The starting design is a nanobody of 124 residues, directed at a lipocalin-like domain-containing protein from Flavobacteriaceae.

Target: MKKLLYVLVIISLWTASNCSKIPENNDPIIGIWSKEEQNEKNSKLRQEWIFNDAYLGRHHQYQDNQKIVQTDFKWSQEEGVYTLTYPGTEMLNDKVRMQTAIDIEMLEDLQGNLFALRDSLWLCCD

Starting nanobody: QVQLVESGGGLVQPGGSLRLSCAASGFTLSTYTMGWFRQDPGKEREFVAALNWDGDDTAYADSVKGRFTISRDNAKNTLYLQMNNPKPEDTAVYYCARAKSSSGFSNGYGIDYWGQGTQVTVSS

Here is the predicted structure of the unmutated complex.
Amino acid sequence: MKKLLYVLVIISLWTASNCSKIPENNDPIIGIWSKEEQNEKNSKLRQEWIFNDAYLGRHHQYQDNQKIVQTDFKWSQEEGVYTLTYPGTEMLNDKVRMQTAIDIEMLEDLQGNLFALRDSLWLCCD
Amino acid sequence: QVQLVESGGGLVQPGGSLRLSCAASGFTLSTYTMGWFRQDPGKEREFVAALNWDGDDTAYADSVKGRFTISRDNAKNTLYLQMNNPKPEDTAVYYCARAKSSSGFSNGYGIDYWGQGTQVTVSS
């Protein structure tokens, strides 16, 4: 009787300790990415993408430093290709790859055009 | 050398249909994000529809979903807008637009070429 109880307690501890782990999302895309460009009227557009570890993100657009778009996106990764979707919006999906060239981290679309640079410069603007 | 030439505009009755064409020259249409915008007199251009360069993704303004279809014919280097069940509020000048990037396209960003426009008038 004591041995059976001890075995049952050990089995119970074994089963409880084998709960499935939720995988950590350590994807290198997590963080802030931005792109700055000018349109045909020399108006400055700055776009930023904030990727979080829950496969979600936030997208902002600023025209001449004024925020004009704020929306959420979802992201996923398969074989090094990231797909960004913007549910509830009129925006196209984006597909990008991460590239690194001499300490510059960038996202490129699948045609090799610059999509965004990792935003390490949030401290520099003074 | 890059040109976008819209055609197929005109007068259409509600419940009818019309197909707009955008003939592209000076570039390969299937290497760019393409789309349609429209403009009422005295207003800013508004987004209508977009097609990504690889043809796998489309986006539509809420006001046209289920009625308009964007497509292309790569052999003819031509973009299309099929307008089914047009309404009087669809009356506008329709413009073809090109961009390298899909990001921000529906808000009018990244567009480097516009066509001349084609008038669509929906009457009762």

Numbering is sequential along each chain. The nanobody's CDR2 gathers around target L92 and N93, with W53 reaching target Q111, which also hydrogen-bonds to the backbone of T31 in CDR1. Its framework meets target E90, while CDR3 lies against target L45, W49 and L92. All structures and binding effects here are computed, not measured.

## Design 1: N52S and S102N

What is the net effect on binding of making N52S in CDR2 and S102N in CDR3?

Prediction: A net gain. Position 52 only grazes target L92 with either residue. N102 still rests on L92 but trades serine's hydrogen bond to target D94 for one to the backbone of target N93, which the longer amide may reach more easily. Both substitutions carry forward, their separate effects unknown.

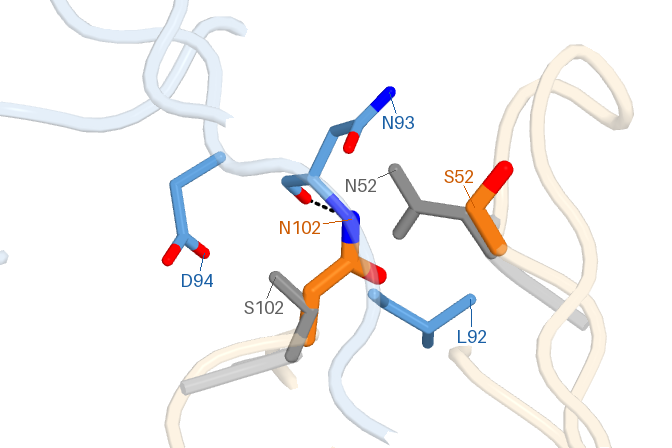
N52S and S102N near target L92, N93 and D94, with old side chains gray, new ones orange and target residues blue. Dashes in these pictures mark polar contacts in a single prediction; the text follows the consensus of the predictions, so the two can differ.

## Design 2: S52N and S101Y

Would the best design so far lose grip with S52N and, in CDR3, S101Y?

Prediction: Yes, its grip would loosen greatly. N52 again just brushes target L92. S101 skims target D109, whereas Y101 contacts and hydrogen-bonds to target E37. Binder K100 gains a backbone hydrogen bond to target N113, while W53 loses its bond to target Q111. These contacts do not explain so large a drop.

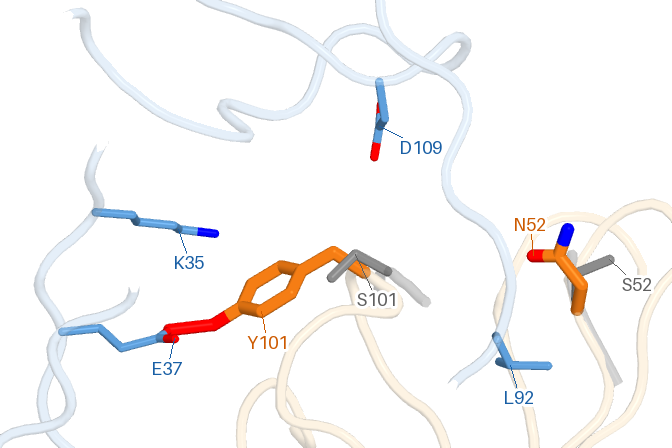
S52N and S101Y with target K35, E37, L92 and D109.

## Design 3: N102F and Y109D

Would you expect N102F and Y109D, both in CDR3, to destabilise the complex?

Prediction: Yes, it is likely much less stable. No reliable placement emerges, so the new contacts are unknown. Phenylalanine cannot make N102's side-chain hydrogen bond, and aspartate puts a charge where a ring lay against target L45. Either could contribute.

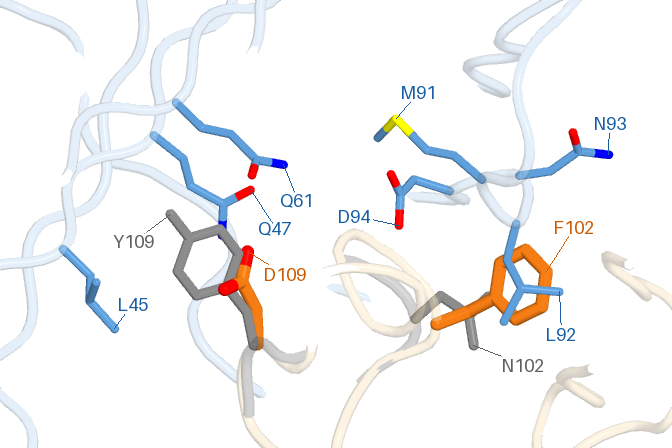
N102F and Y109D, overlaid on the earlier design's pose, with target L45, L92 and N93.

## Design 4: S103K and Y109W

How does binding change with S103K and Y109W in CDR3?

Prediction: A net loss. S103 touches target F115; lysine adds contact with target Q47 and W49 and bonds to F115's backbone, but approaches target K35, where like charges may repel. W109 keeps tyrosine's contact with target L45. W53's hydrogen bond to target Q111 disappears.

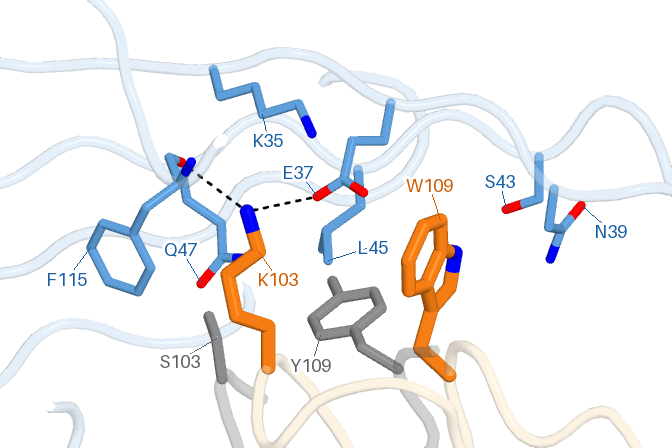
S103K and Y109W with target K35, L45, Q47 and F115.

## Design 5: S106Y

Would S106Y in CDR3 weaken the nanobody's hold?

Prediction: Yes, its hold would loosen. Serine scarcely reaches target E90 and M91, while tyrosine settles against M91, and W53 again loses its bond to target Q111. The ring may be too bulky here despite the added contact.

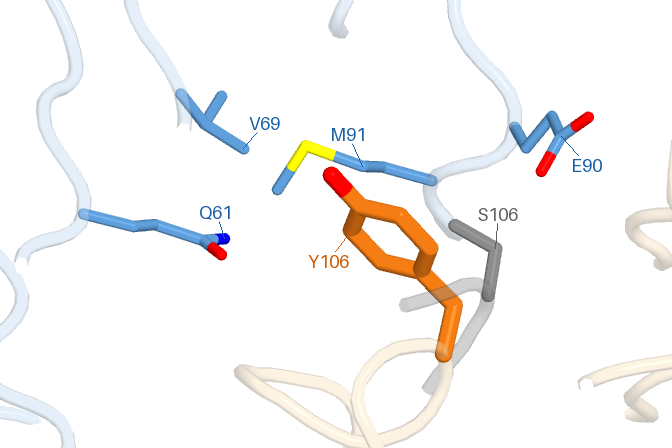
S106Y with target E90 and M91.

## Design 6: D56S and S106N

Would D56S in CDR2, together with S106N, destabilise the complex?

Prediction: No, the complex is likely stabilised. S56 gives up aspartate's salt bridge with target K95 and finds no lasting partner. N106 lies against target E90, which serine only grazed, and binder S103 gains a backbone hydrogen bond to target Q47. W53's bond to target Q111 goes here too, so its loss alone is unlikely to explain the earlier declines. Both substitutions carry forward.

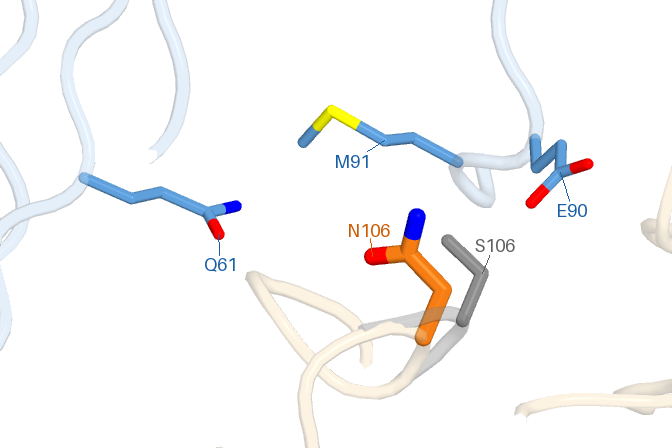
S106N with target Q61, E90 and M91.

## Design 7: N106D

What does N106D do to binding in the best design so far?

Prediction: It brings a net loss. Aspartate matches asparagine in size but only brushes target E90 and M91, plausibly because E90 repels it. Hydrogen bonds from binder D57 to target N93 and from the S103 backbone to target Q47 also go.

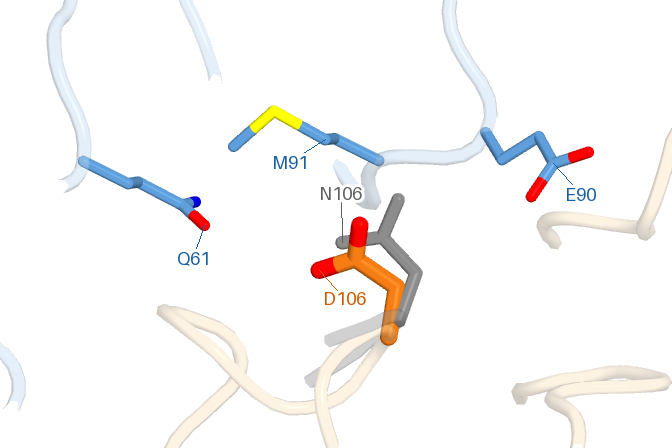
N106D with target E90 and M91.

## Design 8: T31F and K100L

Would the nanobody lose grip with T31F in CDR1 and K100L in CDR3?

Prediction: Yes, by a wide margin. F31 keeps the backbone hydrogen bond to target Q111, and L100, like lysine, merely skims target D109, Q111 and N113. The contacts leave this unexplained, though greasy side chains may suit this polar patch poorly.

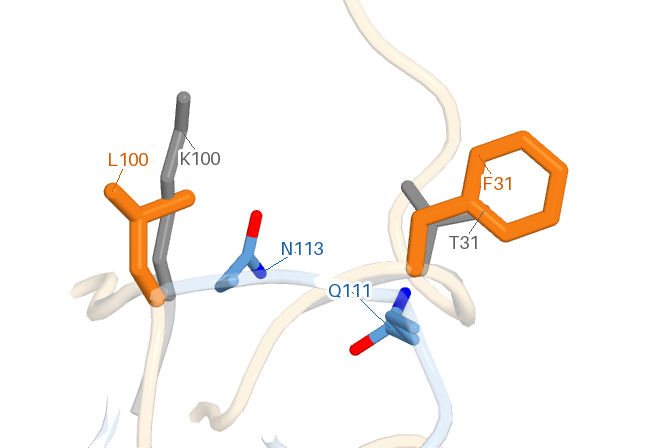
T31F and K100L with target Q111 and N113.

## Design 9: G104S

Would you expect G104S in CDR3 to make the complex less stable?

Prediction: No, stability likely stays about the same. Glycine lightly touches target Q47, Q61 and M91. Serine hydrogen-bonds to target E37, but S103's backbone bond to Q47 is lost, perhaps an even trade. G104 stays.

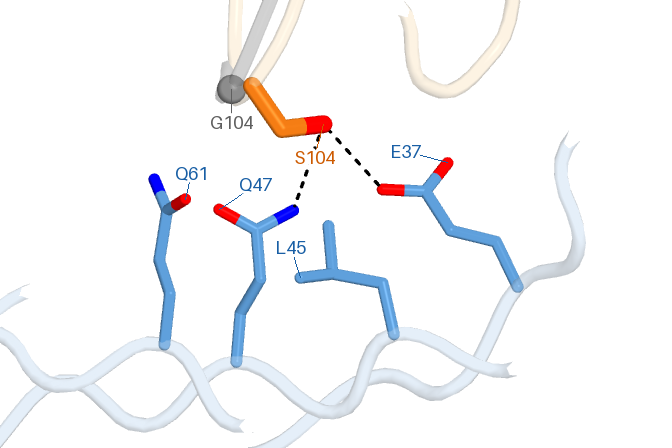
G104S with target E37, Q47 and Q61.

## Design 10: N106Y and Y109M

What is the net effect of N106Y with Y109M?

Prediction: A large loss in binding. Y106 leans on target M91 instead of E90. Y109 contacts target L45, Q47 and Q61 and bonds to the backbone of target Y62; flexible methionine keeps only L45 and Q47, suggesting that a flat ring fits better. Binder D57 and S103 lose bonds to target N93 and Q47, respectively.

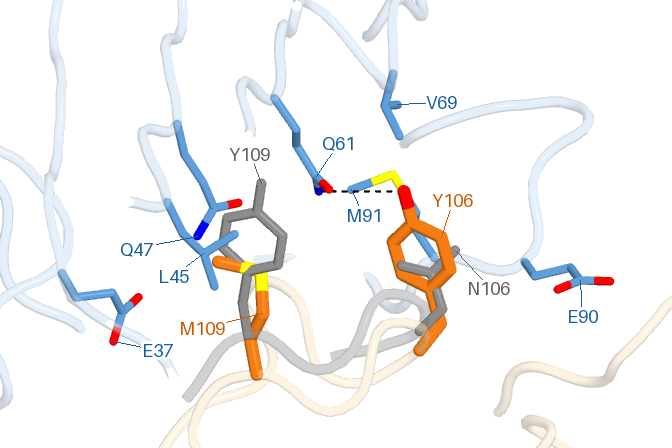
N106Y and Y109M with target L45, Q47, Q61, E90 and M91.

## Design 11: S103N and N106R

If S103N and N106R were made, would the grip weaken?

Prediction: Yes, sharply. R106 adds a salt bridge with target E90. N103 touches target Q47 and W49, but lacks serine's contact with target F115 and its backbone bonds to target Q47 and D94. Charge pairing does not rescue this design, perhaps because the larger side chains crowd the loop.

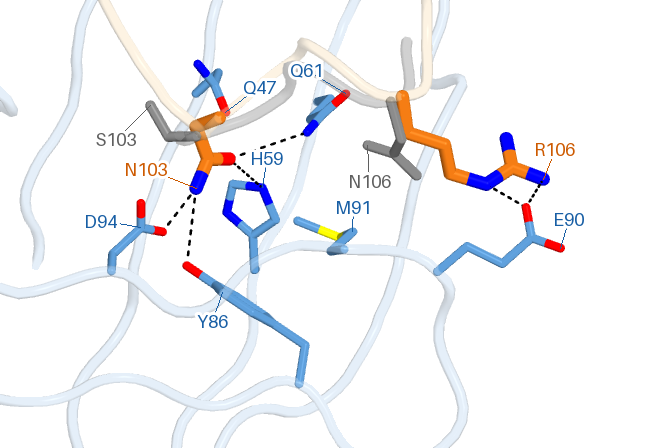
S103N and N106R with target Q47, E90 and D94.

## Design 12: T33Y and N107D

Would T33Y in CDR1 and N107D in CDR3 destabilise the complex?

Prediction: Yes, likely severely, and the nanobody's position becomes uncertain. Beforehand, T33 grazes target L92 and N107 hydrogen-bonds to target Q61. Tyrosine's bulk or the loss of asparagine's hydrogen-bond donor might be responsible.

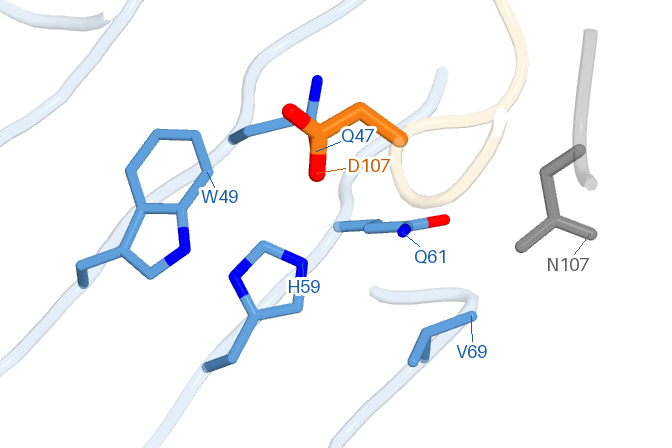
N107D, overlaid on the earlier design's pose, with target Q47, W49 and Q61.

## Design 13: K100S and Y109N

Where do K100S and Y109N leave binding?

Prediction: At a net loss. S100 remains marginal, no longer brushing target Q111. N109 hydrogen-bonds to target Q61 but abandons the ring's contacts with target L45, Q47 and Y62, a plausible cost. Binder S103 gains a bond to target D94 and loses one to target Q47, while D57 loses one to target N93.

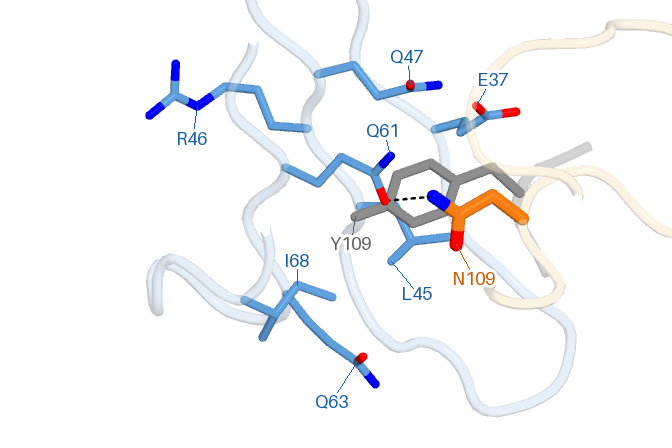
Y109N with target L45, Q47 and Q61.

## Design 14: W53M

Would W53M in CDR2 cost the nanobody some grip?

Prediction: Yes, its grip would loosen. Methionine still touches target Q111, but the backbone bonds from binder T31 to Q111 and from S103 to target Q47 vanish. The broad tryptophan ring may hold Q111 in place better.

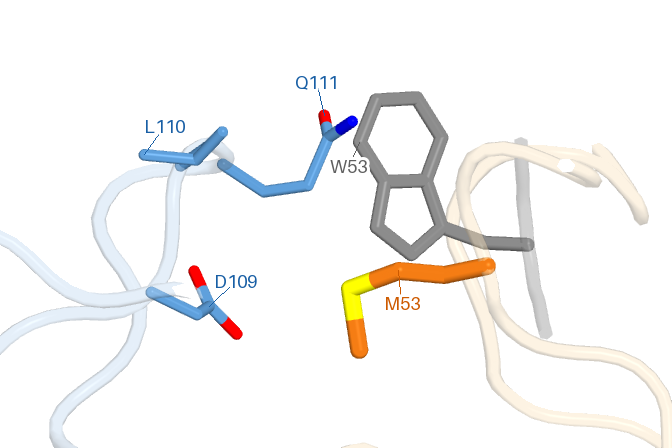
W53M with target D109, L110 and Q111.

## Design 15: N106L and Y109W

Would you expect N106L with Y109W to destabilise the complex?

Prediction: Yes, it is likely far less stable. L106 adds target M91 to the E90 contact. W109 keeps target L45 but leaves Q47, Q61 and Y62 for N39, K44 and Q63, hydrogen-bonding to the last. Binder S103 loses its bond to target Q47. The larger ring may not fit tyrosine's site.

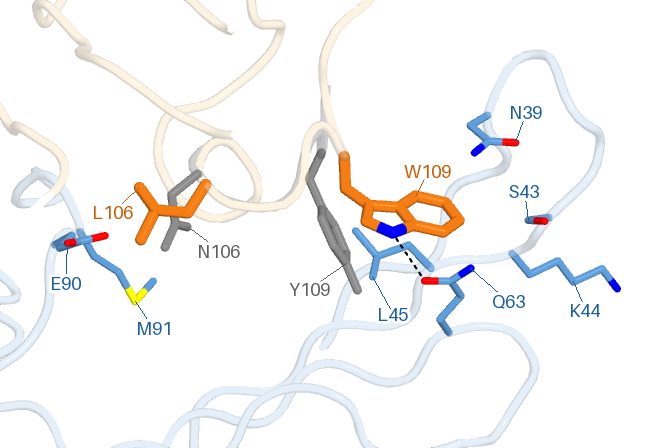
N106L and Y109W with target N39, L45, Q63, E90 and M91.

## Design 16: Y109F

What is the net effect on binding of Y109F?

Prediction: A net gain. Without the hydroxyl, the bond to target Y62's backbone goes, but the ring keeps target L45, Q47 and Q61 and now reaches target I68. Binder framework R45 also gains a salt bridge with target E40. Phenylalanine probably sits more comfortably between the hydrophobic L45 and I68, and it is kept.

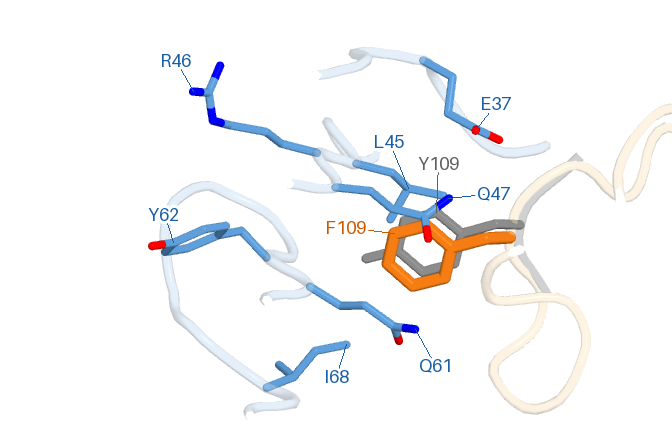
Y109F with target L45, Q47, Q61, Y62 and I68.

## What the target wants

The overall best is design 16, carrying N52S, D56S, S102N, S106N and Y109F. Its interface is modelled with confidence, and it is predicted to bind far better than the start.

Final nanobody: QVQLVESGGGLVQPGGSLRLSCAASGFTLSTYTMGWFRQDPGKEREFVAALSWDGSDTAYADSVKGRFTISRDNAKNTLYLQMNNPKPEDTAVYYCARAKSNSGFNNGFGIDYWGQGTQVTVSS

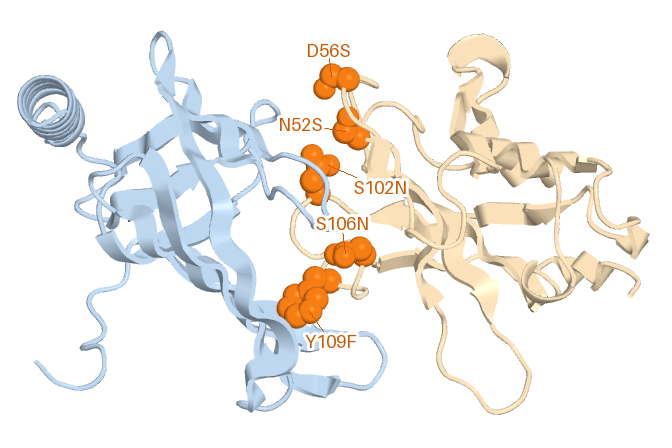
The final complex, with the target pale blue, the binder pale orange and side chains that differ from the start as orange spheres.

The predictions favor phenylalanine at binder position 109, against target L45 and I68, and tryptophan at 53, against target Q111. Between them, they favor compact, neutral, polar residues in CDR3: N102 bonding to target N93, S103 beside target W49 and F115, N106 against target E90 and M91, and N107 bonding to target Q61. Several of these preferences rest on paired substitutions and remain tentative. Binder A50, D57 and A59 surround target L92 throughout, though none is varied.

The predictions argue against negative charge or a tyrosine ring at binder position 106 and, less directly, against enlarging 103 or replacing the single ring at 109. An extra hydrogen bond or salt bridge is no guarantee of better predicted binding; the fit of the whole loop appears to matter more.